Biochemist: The target is a bacterial aldose epimerase: MSRVTITIASDRVSADVAVDDGGRLAQLTVDGVELLVDDASAPPTGWGAYPMVPWAGRIRHGRFSFDGVEYRLPINFDHHAIHGVGFVLPWDVDDGSGDHLDLRLDLPSDERWPFGGVATQRFRVDDLGLTTELTVLAGDRAFPVSFGWHPWFRKPERLDFRPTAMYRRHDGVAADDLVPPPPPPWDDCFVNHEPVGLRIDGVELELTSSCDHWVVYDERTYATCVEPQTGPPDAFNIAVRRLEPGASMSAWYRIAVEPPA

The starting binder is a nanobody: EVQLVESGGGVVQPGGSLRLSCAASGFTLSLYFMYWYRQAAGIERELIASIRRRGRTKYVDSVKGRFTISRDNSENTMYLQMNSLRAEDTGLYYCARISGSPFVNTEENLYWGQGTLVTVSS

Predicted complex (target, then binder):
């Protein structure tokens, strides 16, 4: 597979975007420090920072009902459908310059995703960090939607994370009830309204998002994933968000860095 | 919504001291990177100091050793203690926090207060 990356940068912050590999960040570099796991030989689920669109996390057995119709999405992770379609498809470039990039994906209208629609991503960098926005626009059909981001941060020295609640798991997938968070390690979805702090090789990060659902996966020794998203895993079955024809839904994610000394 | 209100500015002689306050509402100040900026007449705002979630502070060279950031988490307030003031420190002082998305026609990168004026003159 040939990697096509586009770099956007400020004096301190550089983001490499792999447009053909799911429109993902392949790498984010701050003051010469690389922040993401960038092994392109890994499975598509295992590297960079990729969009999860038009659903985030596992849909149980790939099955859901919508408007009285039963749907089955392709099974691609254990016995479930995981992370939408965007992370494995090439994205088109709509606009770009040295410090910003806008991407577009026409969502399929087939067995992978029956509803069509459009997803867009906007990336911006400056010396205070990176911001990205993910938008889903419905075409002529209503559909359920959830989305978010799956960044594979290199294992941080410190994680500052104070969630208020966690979704309890049943059969390895999120249940419809919330419990007080247990101590780590996690592979779990949380309700969180506060910034998440990370320190990676001396670089202090402040993660914020318009999303109030966050998955934290910290079971790996080499990485921690901190994944803001619009709803819980299995949202199509436990927390349905409906997008009407012609409507859109957006969310943003900010990876902020402290100024230089 | 997010609000920042600076106070404590005034007129002071060279060598004097002032303590500025930044009262925050709509968010928990201690969880965010927070900044102090200043703006002299005819010049763009310049960053002078910052404090991050776990309390570590940074300063630009021109204020290092003279200015100290602190905060009171129970009051949701950040402070700037300014000692050994010089004429060059005259300006409008702002506290700031990183804004939400720059994509939605808000302040580009930062939420700002209205500022508090510091005048250092004999």
């Amino acid at each position: 597979m040939s990697r096509v990356t586009i770099t956007i940068a400020s004096d301190r912050v550089s983001a490499d975007v792999a447009v053909d590999d799911g429109g993902r960040l392949a790498q984010l570099t701050v003051d010469g420090v690389e922040l993401l796991v960038d092994d392109a030989s890994a499975p598509p689920t295992g590297w960079g920072a990729y969009p999860m669109v038009p659903w985030a996390g596992r849909i149980r057995h790939g099955r859901f009902s919508f408007d009285g119709v039963e749907y089955r999405l392709p099974i691609n992770f254990d016995h479930h459908a995981i992370h939408g379609v965007g992370f494995v498809l090439p994205w088109d470039v709509d606009d770009g310059s040295g410090d910003h990039l806008d991407l577009r994906l026409d969502l399929p209208s087939d067995e992978r995703w029956p509803f069509g629609g459009v997803a867009t991503q906007r990336f911006r960098v400056d010396d205070l960090g990176l911001t990205t926005e993910l938008t889903v626009l419905a075409g002529d059909r209503a559909f359920p939607v959830s989305f978010g981001w799956h960044p594979w941060f290199r294992k941080p020295e410190r994680l500052d994370f104070r969630p208020t609640a966690m979704y309890r798991r049943h059969d390895g997938v999120a249940a419809d009830d919330l419990v007080p968070p247990p101590p780590p390690p996690w592979d779990d979805c949380f309700v969180n309204h506060e910034p998440v702090g990370l320190r990676i090789d001396g670089v202090e990060l402040e993660l914020t998002s318009s999303c109030d659902h966050w998955v934290v996966y910290d079971e790996r020794t080499y990485a921690t994933c901190v994944e803001p998203q619009t709803g819980p895993p299995d949202a199509f079955n436990i927390a349905v968000r409906r997008l009407e024809p012609g409507a859109s839904m957006s969310a943003w994610y900010r990876i902020a860095v402290e100024p230089p000394a | 919504e997010v609000q920042l209100v600076e106070s404590g500015g005034g007129v002071v002689q060279p060598g004097g001291s002032l303590r500025l306050s930044c009262a925050a509402s709509g968010f928990t100040l201690s969880l965010y990177f927070m900044y102090w900026y200043r703006q002299a007449a005819g010049i763009e705002r310049e960053l002078i100091a910052s404090i991050r979630r776990r309390g570590r502070t940074k300063y630009v060279d021109s204020v290092k050793g003279r200015f100290t950031i602190s905060r009171d988490n129970s009051e949701n307030t950040m402070y700037l203690q300014m000692n050994s003031l010089r004429a060059e420190d005259t300006g409008l002082y702002y506290c700031a926090r990183i804004s939400g998305s720059p994509f939605v026609n808000t302040e580009e990168n930062l939420y700002w207060g209205q500022g508090t004026l510091v005048t250092v003159s004999s």

Where do they meet?

Structural biologist: All structures and binding outcomes here are computational estimates, with nothing measured. Numbering is sequential along each chain, without an antibody scheme.

The nanobody covers a set of strands and adjoining loops. Its CDR1 residue Phe33 lies against target residues 204 to 206, Val257 and Glu258. CDR2 faces the target's acidic Asp160, Glu204 and Glu258, which have arginines nearby. CDR3 spreads over the target's Arg122, Arg124, Leu128, Thr131, Trp252 and Arg254.

Biochemist: Is binding diminished in the T106D variant?

Structural biologist: No, it is predicted to be enhanced. Thr106 in CDR3 has no steady partner, whereas aspartate forms a salt bridge with target Arg124, so a negative charge seems to suit this basic patch. This variant becomes the reference, the best design so far, on which further substitutions are made.

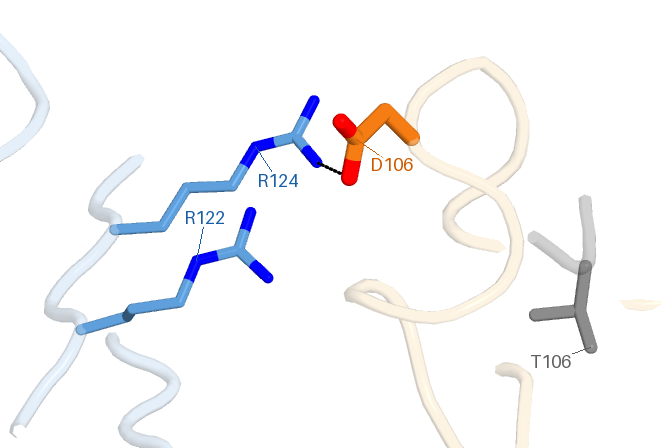
T106D near target Arg122 and Arg124, with the old binder laid onto the new pose, the old side chain gray, the new one orange and target residues blue. Each close-up shows one of several predicted models, with close polar atoms joined by dashes; the discussion ignores those that don't recur across predictions.

Biochemist: Is the variant combining R53Y, Y59L and S99G stronger or weaker than the reference?

Structural biologist: Far weaker in the prediction, with no reliable placement on the target. In the reference, CDR2's Arg53 touches target Asp160 and hydrogen-bonds to the Pro195 backbone, while Tyr59 grazes target Ala261. CDR3's Ser99 makes a backbone hydrogen bond to target Arg254. Any of the substitutions could be responsible, and none is kept.

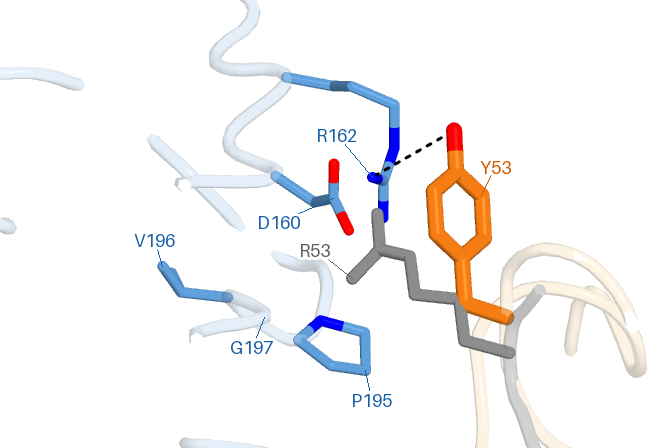
R53Y near target Asp160, Arg162 and Pro195.

Biochemist: Would G100P hurt the binder's grip?

Structural biologist: Yes, it is expected to weaken binding greatly. Gly100 in CDR3 hydrogen-bonds through its backbone to target Trp252. Proline restricts the backbone and lacks an amide hydrogen, which may explain why no convincing complex emerges. Glycine stays.

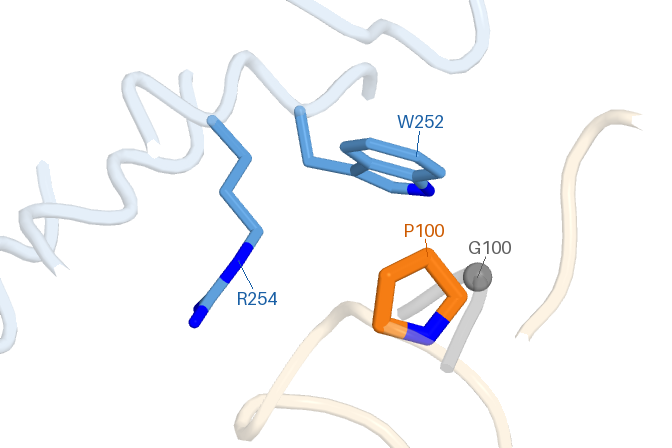
G100P beside target Trp252 and Arg254.

Biochemist: Would the L110R variant outcompete the reference?

Structural biologist: No, it is predicted to lose badly. Leu110 in CDR3 rests against target Leu128, and with arginine the binding arrangement becomes uncertain. A charged group probably makes a poor partner for that hydrophobic side chain, so leucine remains.

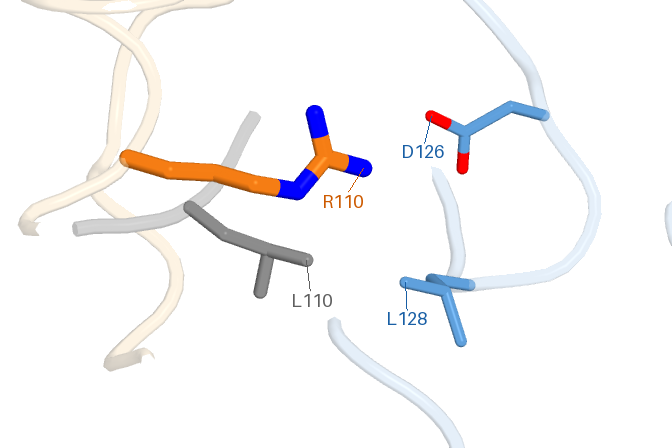
L110R near target Asp126 and Leu128.

Biochemist: Should I prioritize a variant with Y32W, K58D and S99R?

Structural biologist: No, predicted binding falls sharply, and no dependable pose remains. In the reference, CDR1's Tyr32 lies against target Pro195 and Glu206, and CDR2's Lys58 forms a salt bridge with target Glu258. Aspartate at 58 could repel that glutamate, and arginine at 99 could repel target Arg254, but the effects cannot be separated. All three are dropped.

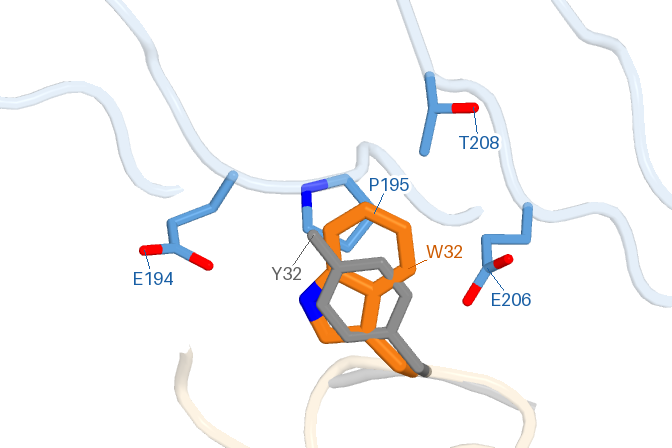
Y32W among target Glu194, Pro195, Glu206 and Thr208.

Biochemist: Does R52T diminish binding?

Structural biologist: No, computed binding improves. Arg52 in CDR2 forms salt bridges with target Glu204 and Glu258, but sits close to target Arg199. Threonine only brushes the glutamates. Meanwhile, binder Arg56 picks up Glu258, binder Ser50 meets target Pro259, and binder Lys58 hydrogen-bonds to that proline's backbone. Less bulk and repulsion may let these neighbours settle in. This is the new reference.

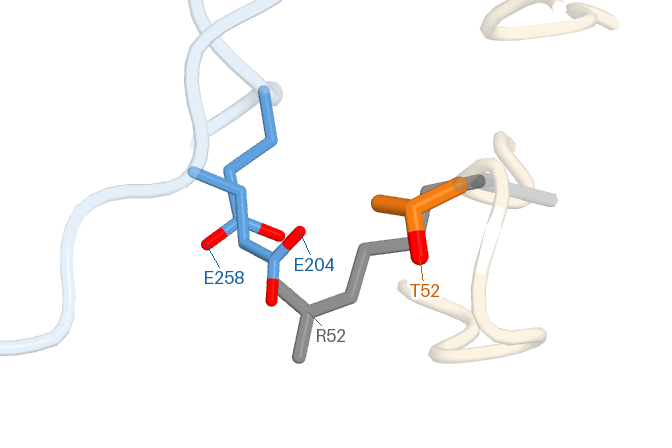
R52T facing target Glu204 and Glu258.

Biochemist: Which better describes the T52G variant, a stronger binder or a weaker one?

Structural biologist: A weaker one, as modelled. Glycine gives up threonine's light contact with the glutamates, and binder Arg53 leaves target Asp160. Binder Asp106 regains its bridge to target Arg124, which has lapsed in the reference, but that does not compensate. A side chain at 52 may help hold CDR2 in shape, and threonine stays.

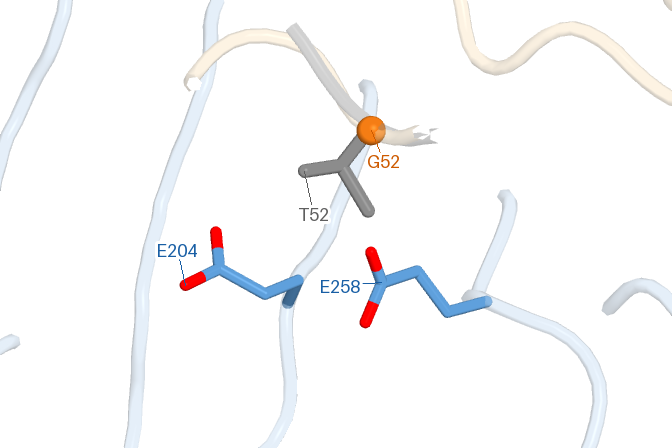
T52G facing target Glu204 and Glu258.

Biochemist: Would I98W loosen the grip?

Structural biologist: Yes, the predicted loss is large. Ile98 in CDR3 leans on target Arg254, and tryptophan additionally reaches Leu128 and Ala256. However, binder Leu31, Tyr35 and Lys58 lose contacts with target Pro195, Leu128 and Pro259, respectively. The large ring seems to gain its contacts by displacing others, so isoleucine is retained.

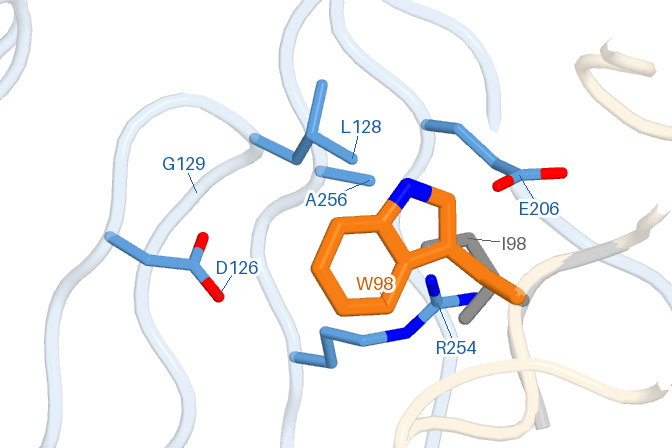
I98W among target Leu128, Arg254 and Ala256.

Biochemist: Would the N109F variant beat the reference in competition for the target?

Structural biologist: No, it is expected to lose. Asn109 in CDR3 hydrogen-bonds to target Asp126 and, through its backbone, to Arg254. Phenylalanine trades those bonds for packing against target Leu128 and Arg254, apparently a poor exchange in this setting. The reference is unchanged.

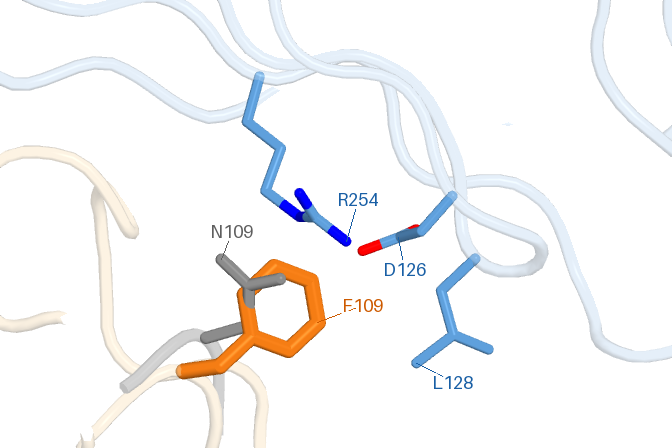
N109F near target Asp126, Leu128 and Arg254.

Biochemist: Does S99F deserve priority when I choose what to make?

Structural biologist: No, computed binding drops steeply. Ser99 now only skims target Trp252 and Arg254, and phenylalanine merely skims Arg254. Elsewhere, binder Arg53, Asn109 and Leu110 lose contacts with target Asp160, Arg254 and Leu128, respectively. The added bulk probably shifts the loop for no return, so serine stays.

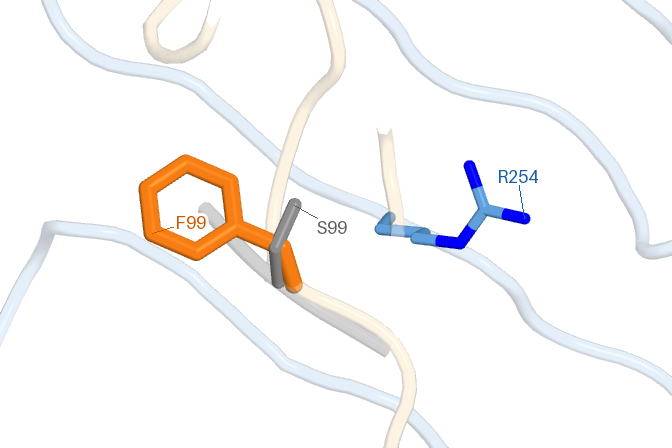
S99F beside target Arg254.

Biochemist: Is binding diminished with R56Y?

Structural biologist: Yes, greatly, according to the prediction. Arg56 in CDR2 forms a salt bridge with target Glu258 and a hydrogen bond to the Gly202 backbone. Tyrosine simply rests on target Glu204. Those polar bonds seem to outweigh the cost of sitting near target Arg199, and arginine is kept.

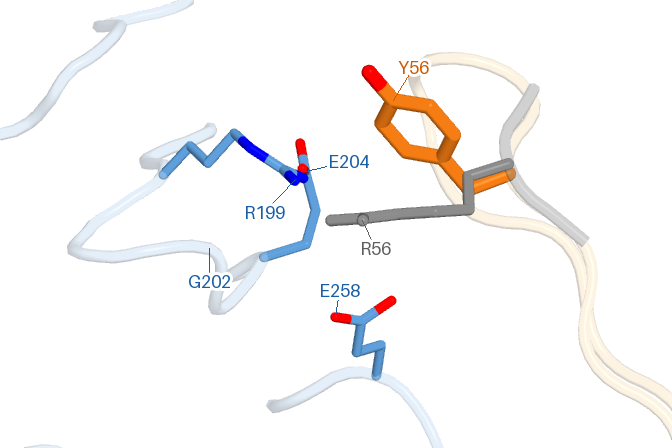
R56Y among target Arg199, Gly202, Glu204 and Glu258.

Biochemist: Is the R54K variant stronger or weaker than the reference?

Structural biologist: It is predicted to be weaker. Either side chain at this CDR2 position bridges to target Asp160 while lying against the like-charged Arg158. Binder Arg53 loses its contact with Asp160, but otherwise the contacts explain little. Lysine is not adopted.

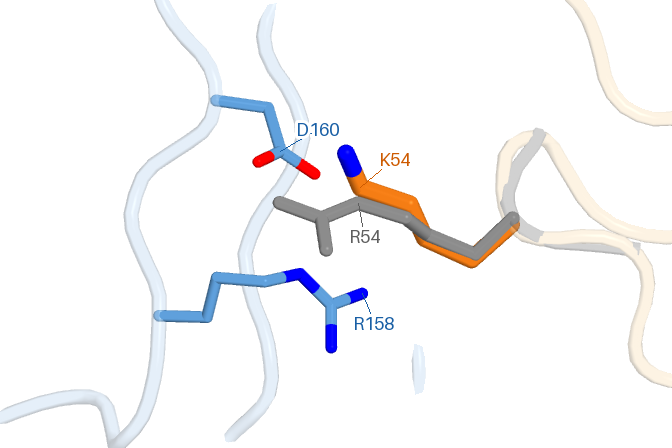
R54K beside target Arg158 and Asp160.

Biochemist: Would R54S hurt the hold on the target?

Structural biologist: No, it is expected to improve it. Serine gives up the bridge to target Asp160 and hydrogen-bonds to target Arg199 and Glu204. Binder Thr52 also bonds to Glu204, and binder Leu31 reaches target Arg162, although binder Asn109 loses its backbone bond to target Arg254. Unlike arginine or lysine, serine puts no positive charge beside target Arg158, which plausibly helps. This becomes the reference.

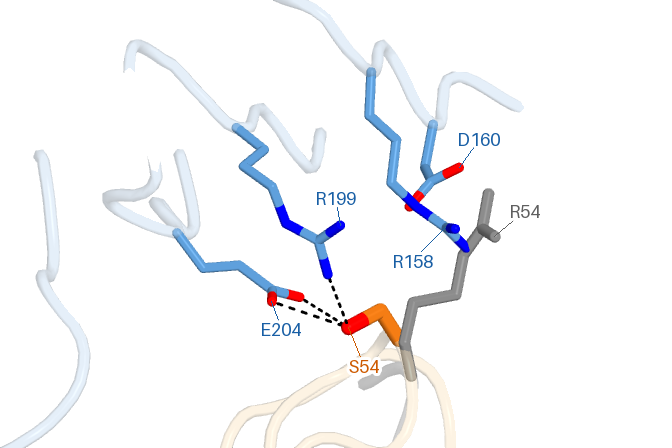
R54S among target Arg158, Asp160, Arg199 and Glu204.

Biochemist: Would a variant with T52I, S101N and N109F outcompete that reference?

Structural biologist: Yes, the prediction suggests it would, and all three are carried forward. Binder Ile52 packs against target Glu204 and Glu258 without threonine's hydrogen bond. In CDR3, Asn101 loses serine's contact with target Trp252. Phe109 gives up the bond to target Asp126 and this time lies against Arg124 and Thr131, while binder Glu107 gains salt bridges to target Arg122 and Arg124. Binder Ser54 and Arg56 lose their hydrogen bonds to target Glu204 and Gly202.

A rearranged CDR3 may explain why N109F is accommodated here despite faring worse alone, but no single substitution can take the credit.

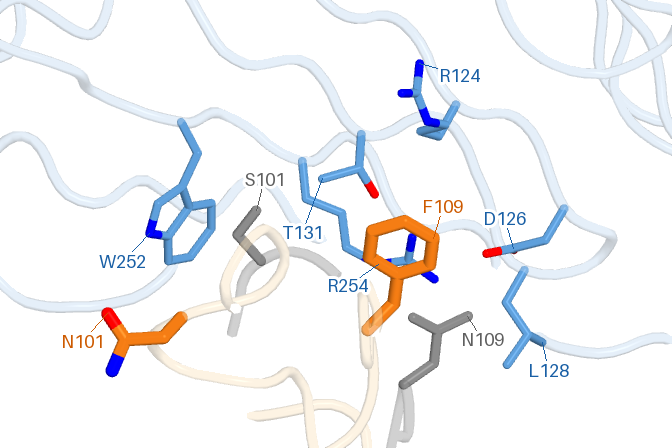
N109F and S101N near target Arg124, Asp126, Thr131 and Trp252.

Biochemist: Which design ranks highest overall?

Structural biologist: That variant, which differs from the start by R52I, R54S, S101N, T106D and N109F. It is predicted to bind far better, with a confidently modelled interface: EVQLVESGGGVVQPGGSLRLSCAASGFTLSLYFMYWYRQAAGIERELIASIIRSGRTKYVDSVKGRFTISRDNSENTMYLQMNSLRAEDTGLYYCARISGNPFVNDEEFLYWGQGTLVTVSS

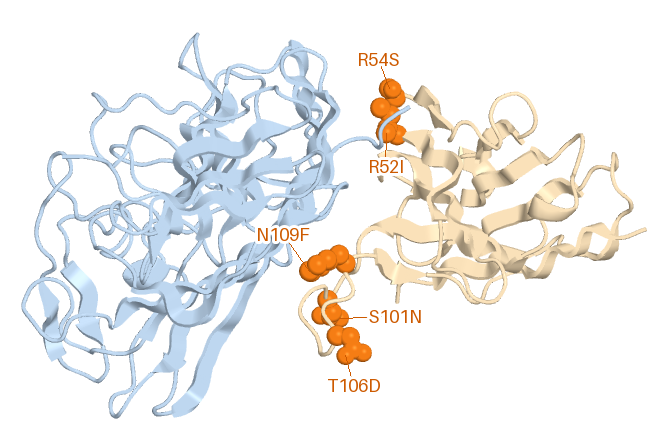
The whole final complex, with the target pale blue, the binder pale orange and side chains that differ from the start as orange spheres.

Biochemist: What does this target want from a binder?

Structural biologist: The predictions favor two aromatic anchors on the target's strands, binder Phe33 and Phe103, with charges matched locally. Binder Arg56 and Lys58 pair with target Glu258, and binder Arg53 lies against target Asp160. An acidic CDR3 residue suits target Arg122 and Arg124, a role filled in the final design by Glu107 rather than Asp106.

On the binder, they also favor a medium, branched side chain at 52, a small polar one at 54, glycine at 100 and leucine over arginine at 110. Phenylalanine at 109 is supported only alongside its companion substitutions. They argue against large aromatics at 56, 98 or 99, proline at 100, glycine at 52, and positive charge at 52 or 54, where the target's own arginines are close.